Scientist: The target is a DUF904 domain-containing protein from Variovorax guangxiensis: MSTVPAAGRHDMETLATLLAALDELETRIEKMDRMTCLLMAQIEPAKQLPLREDQVALELAHMTLATLRKTRRMLLARIEEMRGNVG

The starting binder is this nanobody: EVQLVESGGGLVQTGGSLRLSCTASGSISSFYVMGWYRQVPGTQYELVAGIFADGSTNYEDSVKGRFTISRDNAKNTLYLQMNSLKPEDTGMYYCAGLLKSSFTVSWGQGTQVTVSS

Predicted starting complex, target first:
């Protein structure tokens, strides 16, 4: 039974929308994290200081992952705000 | 596979400005992130600035406030506006990007920036 107030229908942002965005973001983070770990495994154990491309790839991958995790933190905070309002 | 070609380097006096361009042979949406690196021969590569798919940016501390990274998705081009140039900014500047398809870096051949006193 749904009793959610109609207020905010035109805000283009609902709890359901935010939860769907979070699910998509979690999938993207998992993929990026897995690919970064595979890269680390390729360049770490048997190599001297890695080739320029490997070192830069790892650096860029970590920066991308950090940005996605920051976005997740912001989205989680927004979801908590909406849950508090629905109460 | 996406190729990157840098241009816009040159000789400039201290306090001067240059704008570097990096043109991709395909869509720059092919990259998770793109950035500019620089190197003085015999030293390690230094990330100067990066731009992510969501448009957010990251800068090395010594260039903040002086350099601006930007992109034009329609032209598949990445830019680095360099103002208030100093002799320590001298080096070879490279455009780089992390490809989504292969999780490897596309890397240009570089463009020389020389800042005279």
């Amino acid at each position: 039974m749904s009793t959610v107030p109609a207020a905010g229908r035109h805000d283009m942002e609902t709890l359901a929308t935010l939860l769907a965005a979070l699910d998509e973001l979690e999938t993207r983070i998992e993929k990026m994290d897995r690919m970064t770990c595979l890269l680390m495994a390729q360049i770490e154990p048997a190599k001297q200081l890695p080739l320029r491309e490997d070192q830069v790839a790892l650096e860029l991958a970590h920066m991308t992952l950090a940005t996605l995790r920051k976005t997740r933190r912001m989205l989680l905070a927004r979801i908590e705000e909406m849950r508090g309002n629905v109460g | 596979e996406v190729q990157l070609v840098e241009s816009g380097g040159g000789l400039v006096q201290t306090g001067g400005s240059l704008r570097l361009s990096c043109t991709a042979s395909g869509s720059i949406s092919s990259f998770y992130v793109m950035g500019w690196y620089r190197q003085v021969p015999g030293t390690q590569y230094e990330l100067v600035a990066g731009i992510f798919a969501d448009g957010s940016t990251n800068y090395e501390d010594s260039v903040k406030g002086r350099f601006t990274i930007s992109r034009d998705n329609a032209k598949n081009t990445l830019y680095l506006q360099m103002n208030s140039l100093k002799p320590e900014d001298t080096g070879m500047y490279y455009c780089a990007g992390l490809l989504k398809s292969s999780f490897t870096v596309s890397w240009g051949q570089g463009t020389q920036v020389t800042v005279s006193s």

All structures and binding outcomes here are computed predictions, not measurements.

What does F52→I/D54→F, in the binder's CDR2, do?

Colleague: It is predicted to bind more tightly and becomes the reference, the design we build on and compare against. Isoleucine keeps target T64 and trades M63 for T67 and L68. F54 lies against target R28, where aspartate only brushed T67 and T71, and the binder's framework residues Y37 and L47 gain target L60. Broader nonpolar contact may explain the gain, though neither substitution is isolated.

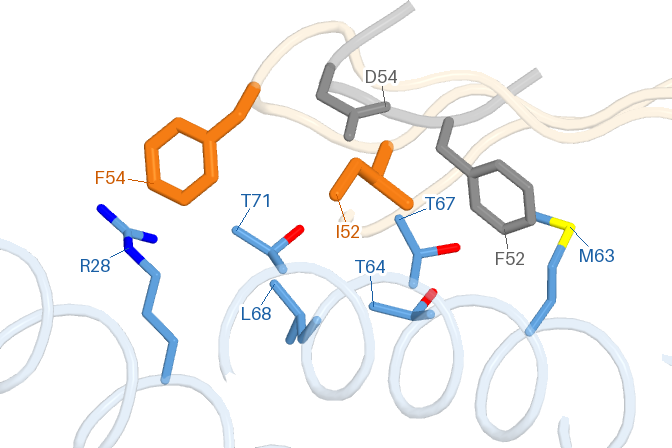
F52→I/D54→F near target R28, T64, T67 and L68, with old side chains gray, new ones orange and target residues blue. Each close-up shows one of several predicted models, with close polar atoms joined by dashes; only those that persist from model to model count as bonds in the text.

Scientist: What about S56→A/A96→G, in CDR2 and CDR3?

Colleague: Predicted affinity is lower, so the reference stands. Both positions only graze the target before and after, 56 near its T67 and 96 near its L60, so the contacts don't explain the loss.

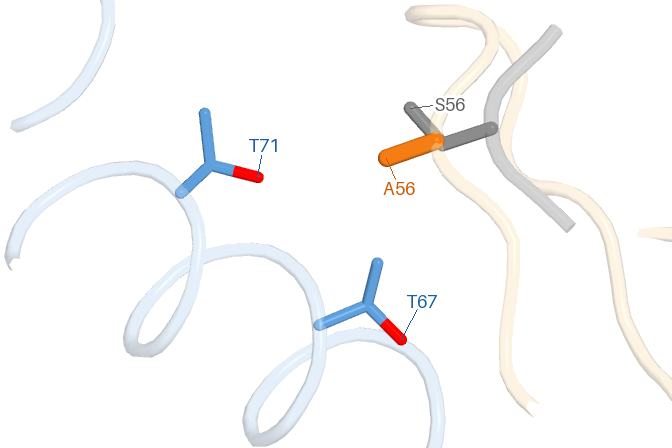
S56→A beside target T67 and T71.

Scientist: And A53→Y/F54→D, which restores the CDR2 aspartate?

Colleague: The modelled interface improves, making this the reference. Position 54 gives up target R28, but Y53 takes over that contact, where alanine had no stable partner. A ring can lie along arginine's flat charged group, and may do so more comfortably from 53.

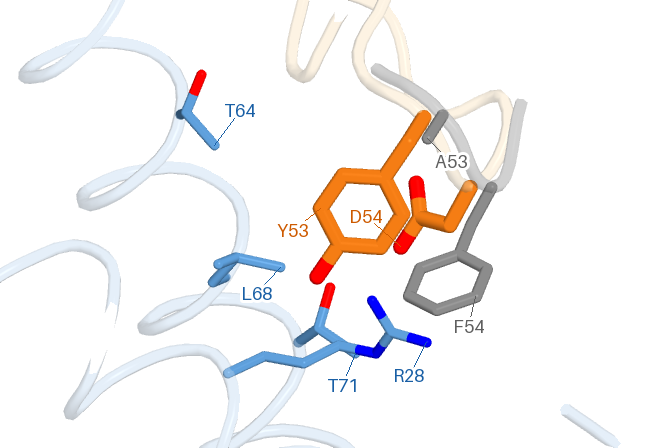
A53→Y/F54→D with target R28, T64, L68 and T71.

Scientist: How does Y32→W/L98→Y/F103→T fare, across CDR1 and CDR3?

Colleague: It is a much poorer predicted binder. W32 adds target K31 and M35, and Y98 adds M32 and M35. But F103 covered target M32, M35, T36, L39 and A61, while threonine offers just a hydrogen bond to Q42. Losing that ring from a largely hydrophobic patch plausibly outweighs the additions.

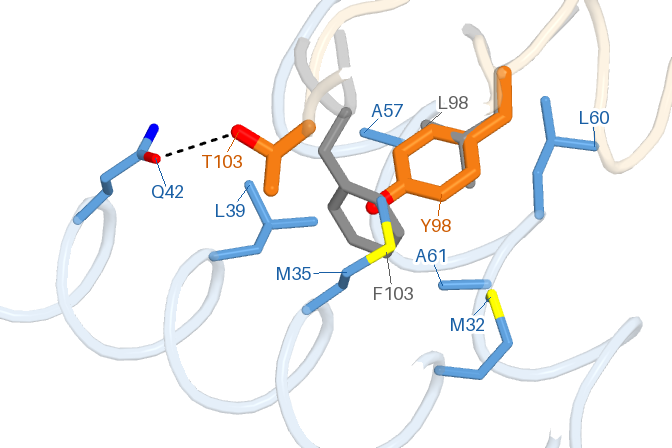
L98→Y/F103→T with target M32, M35, L39, Q42 and L60.

Scientist: What happens with I52→P/N58→M in CDR2?

Colleague: The variant is predicted to bind more weakly. Proline exchanges target T64 and L68 for M63, which position 58 touches either way. Binder Y53 moves from target R28 to T64, and binder L47 loses target L60, suggesting that proline's constrained backbone reseats the loop.

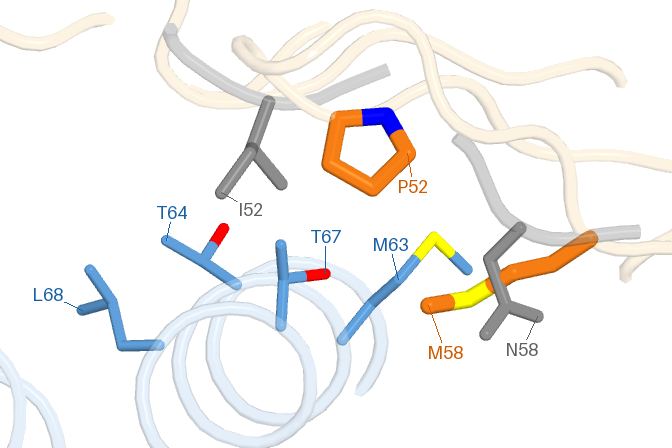
I52→P/N58→M with target M63, T64, T67 and L68.

Scientist: And I52→F/N58→V at the same positions?

Colleague: Predicted affinity is far lower. Phenylalanine takes up target M63 instead of L68, while valine keeps little of asparagine's contact with M63. Again binder L47 and Y53 lose target L60 and R28, so the ring may alter how the nanobody sits.

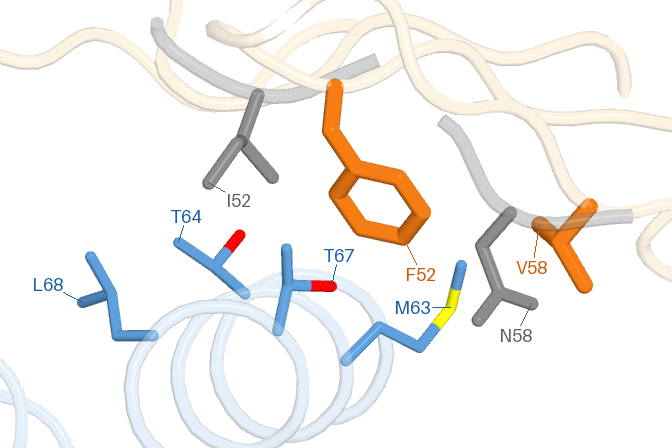
I52→F/N58→V beside target M63, T64, T67 and L68.

Scientist: What does G97→E/L98→V do in CDR3?

Colleague: It is predicted to destabilize the complex severely. G97 sat close to target L60, and L98 rested on A57, L60 and A61. The variant cannot be placed reliably, so its contacts are unknown. A charge near this nonpolar surface and a shorter side chain could both be costly.

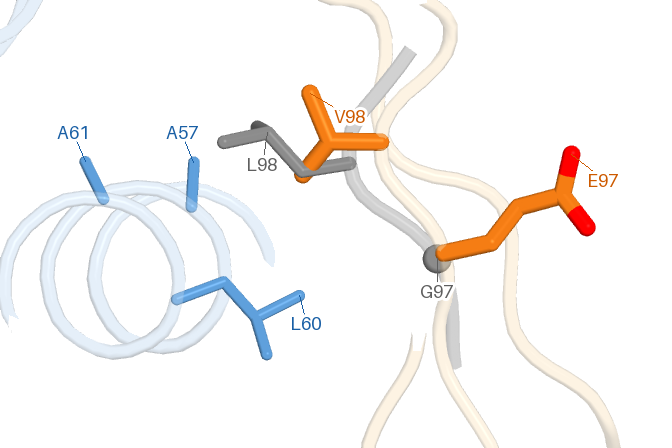
G97→E/L98→V with target A57, L60 and A61.

Scientist: How about I52→L/Y53→F in CDR2?

Colleague: The modelled interface deteriorates. Leucine trades target T64 and L68 for M63, and the ring at 53, now without its hydroxyl, leaves target R28 for T64, T67 and L68. Binder L47 also loses target L60. Even similar side chains appear to fit differently here.

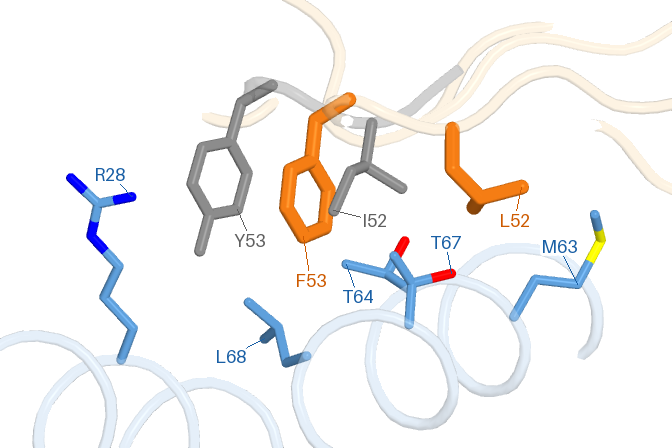
I52→L/Y53→F with target R28, M63, T64, T67 and L68.

Scientist: And Y53→I/D54→Q/G97→Y, spanning CDR2 and CDR3?

Colleague: That is a poorer predicted binder. I53 finds no lasting partner, and Q54 inherits the contact with target R28, perhaps less effectively than a ring. Y97, despite its bulk, only skims target L60, as glycine did.

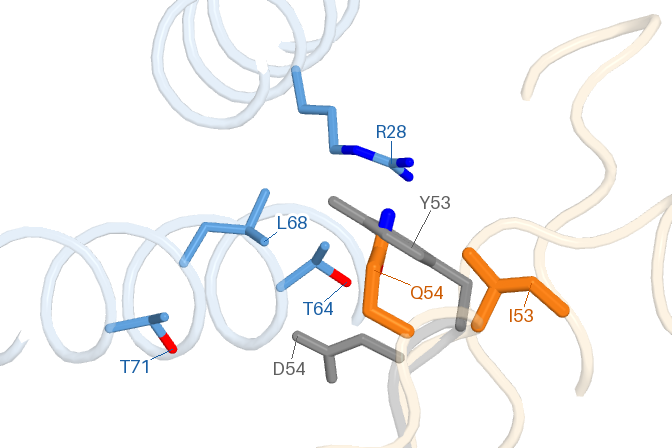
Y53→I/D54→Q near target R28, T64, L68 and T71.

Scientist: What comes of Y32→G/V33→L/G50→R, in CDR1 and CDR2?

Colleague: Predicted binding is much weaker. In the reference, binder Y32 meets target M32, V33 meets target L60, and G50 lies near target M63. No dependable arrangement emerges for the variant, so lost packing at 32 or crowding by the larger residues is only a guess.

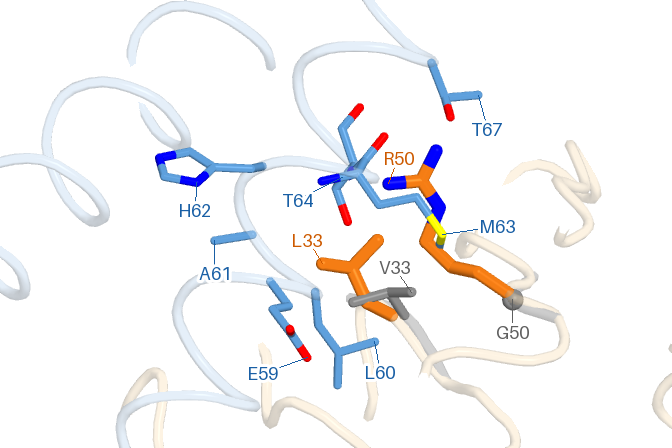
V33→L/G50→R laid onto the reference's pose, near target E59, L60, M63 and T64.

Scientist: What about Y32→M/I52→S in those same loops?

Colleague: The modelled interface deteriorates sharply. The new methionine keeps the target's M32 and adds M35, but serine hardly reaches target T64, where isoleucine spanned T64, T67 and L68. Binder L47 and F103 also lose target L60 and A61. Serine is probably too small and polar for that surface.

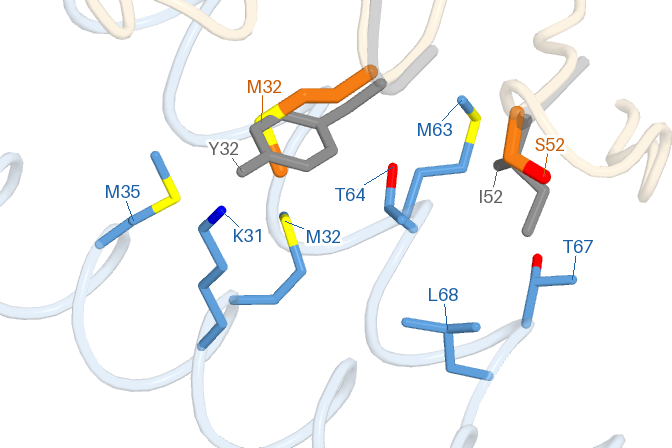
Y32→M/I52→S with target M32, M35, T64, T67 and L68.

Scientist: And L98→S/F103→Y/V105→Y, all in CDR3?

Colleague: Predicted affinity is much lower. The original three form a hydrophobic surface against target residues including M35, V56, A57 and L60. The variant has no trustworthy placement, but adding three hydroxyls while changing the side chains' sizes may spoil that fit.

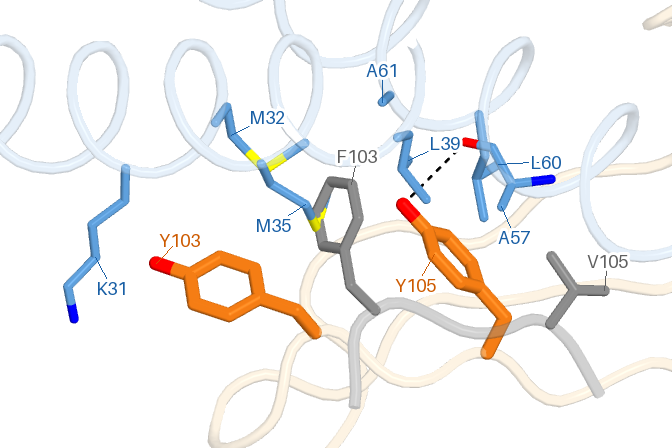
F103→Y/V105→Y with target M32, M35, L39, A57 and L60.

Scientist: How does I52→L/S56→P in CDR2 turn out?

Colleague: It is predicted to bind far more weakly. Leucine keeps isoleucine's partners and position 56 remains marginal, so local contacts don't explain it. Elsewhere, binder Y32 gains a hydrogen bond to target K31, and D54 a salt bridge to target R28. However, binder F103 loses target T36 and A61, and Y45 shifts its packing from target R52 to L51. The polar gains may not repay that disturbance.

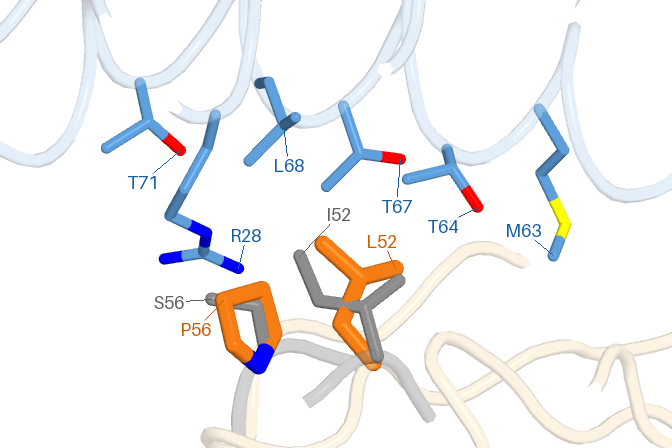
I52→L/S56→P near target R28, T64, T67 and L68.

Scientist: What about I52→F/Y53→S/S101→R, in CDR2 and CDR3?

Colleague: This is a far poorer predicted binder. F52 again swaps target L68 for M63, and binder L47 loses target L60. S53 scarcely reaches target R28, and position 101 has no consistent contact either way, which points tentatively to the CDR2 substitutions.

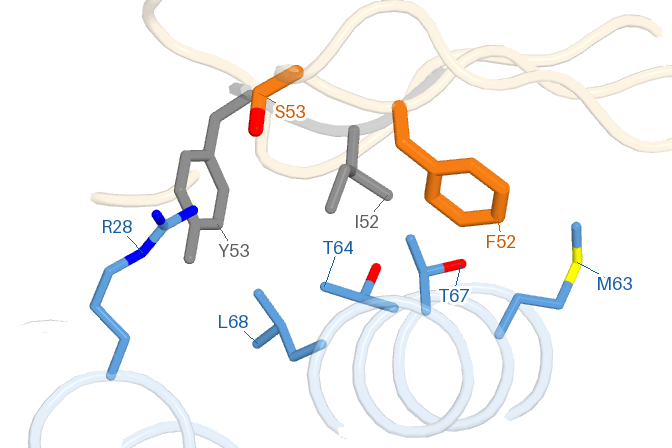
I52→F/Y53→S with target R28, M63, T64 and L68.

Scientist: And I52→V/F103→W, in the same two loops?

Colleague: The pair is predicted to destabilize the complex greatly. Valine trades target L68 for M63. Tryptophan keeps target M32 and M35 and adds K31, but loses T36, L39 and A61. Its double ring may be too large to settle where phenylalanine does.

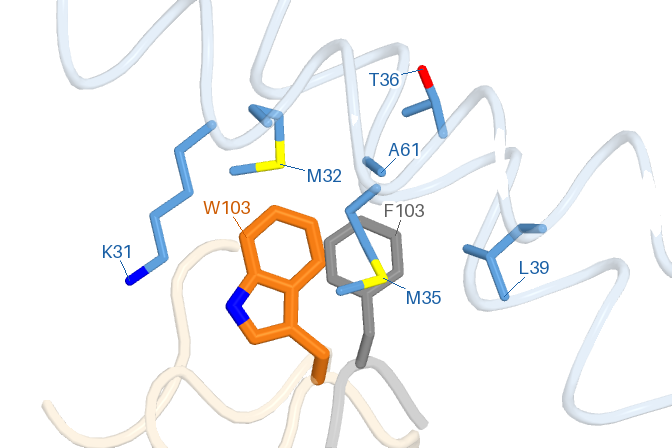
F103→W among target K31, M32, M35, T36, L39 and A61.

Scientist: What does I52→N/N58→D do in CDR2?

Colleague: Predicted affinity is lower. N52 hydrogen-bonds to target T67 and touches M63 but gives up T64 and L68, while D58 largely withdraws from M63. Binder L47 and Y53 lose target L60 and R28. The hydrogen bond seems insufficient compensation.

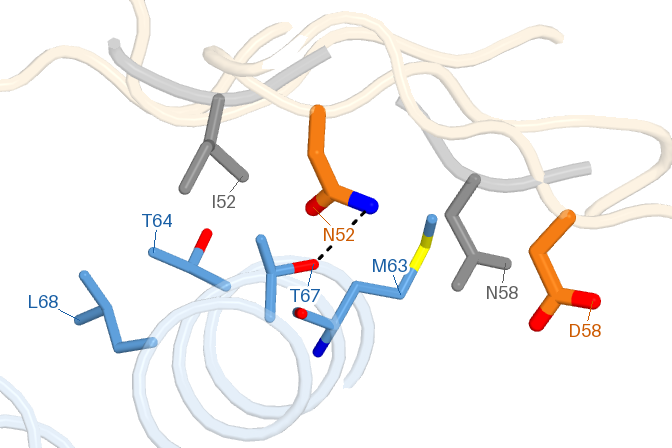
I52→N/N58→D with target M63, T64, T67 and L68.

Scientist: How about Y32→I/G50→F/S56→Q, in CDR1 and CDR2?

Colleague: It is a better predicted binder and becomes the reference. I32 retains target M32. F50 lies against target M63, which glycine hardly reached, and Q56 goes beyond serine's glancing contacts to rest on target T67 and hydrogen-bond to T71. Binder I52 loses target L68 and N58 loses target M63, but filling space at 50 and 56 plausibly outweighs that. No substitution can take sole credit.

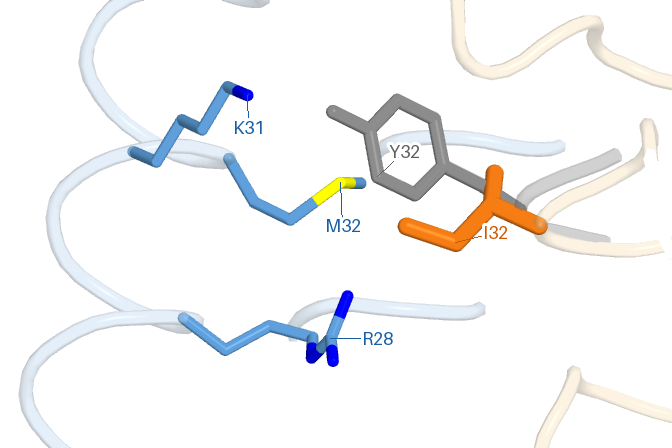
Y32→I near target R28, K31 and M32.

Scientist: And L98→V/F103→M in CDR3?

Colleague: The modelled interface deteriorates. Valine holds target L60 but loses A57 and A61, and methionine keeps only target M32 and M35. Both are still hydrophobic, so reach and shape appear to matter too.

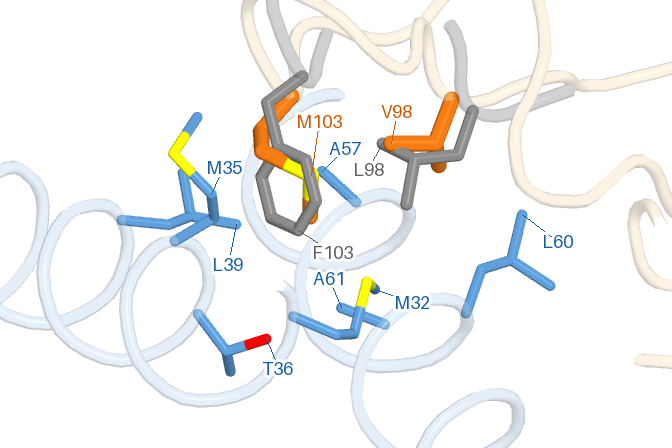
L98→V/F103→M with target M32, M35, A57, L60 and A61.

Scientist: What happens with F50→G/I52→V/Q56→S in CDR2?

Colleague: It is predicted to bind more weakly. Valine keeps target T64 and T67, but G50 only brushes M63, and S56 loses the hydrogen bond to T71 and most contact with T67. Binder N58 regains target M63, while F103 loses target L39. This fits a benefit from the larger residues at 50 and 56, though valine may contribute.

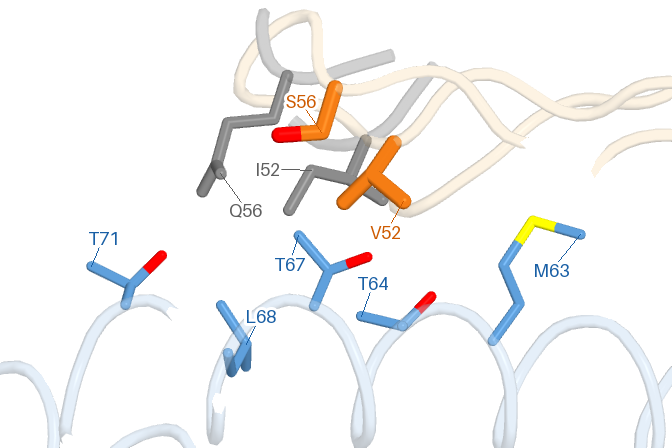
I52→V/Q56→S beside target M63, T64, T67 and T71.

Scientist: Which design is best overall?

Colleague: The reference carrying Y32→I/G50→F/F52→I/A53→Y/S56→Q. It is predicted to bind far more tightly than the starting nanobody, with a confidently modelled interface: EVQLVESGGGLVQTGGSLRLSCTASGSISSFIVMGWYRQVPGTQYELVAFIIYDGQTNYEDSVKGRFTISRDNAKNTLYLQMNSLKPEDTGMYYCAGLLKSSFTVSWGQGTQVTVSS

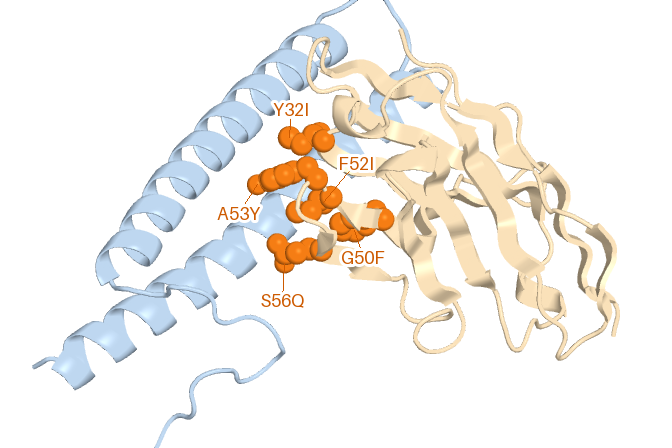
The final complex, with the target pale blue, the binder pale orange and side chains that differ from the start as orange spheres.

Scientist: So what does this target want from a binder?

Colleague: The predictions favor closely fitted hydrophobic side chains along its helices. In CDR3, that means L98 on target A57, L60 and A61, and F103 spanning target M32, M35, T36, L39 and A61. In CDR2, they favor aromatic F50 on target M63, branched I52 on T64 and T67, aromatic Y53 on R28 and L68, and a long polar Q56 reaching T71.

Binder I32, V33 and V105 add nonpolar contact with target M32, L60, V56 and A57. The framework contributes too: Y37 and Y45 hydrogen-bond to target E59 and R52, with binder L47 and W107 packing nearby.

The predictions disfavor shrinking L98, replacing F103 or I52, and trading packing for an isolated polar contact. Because every variant combines substitutions, these preferences for individual positions remain inferences.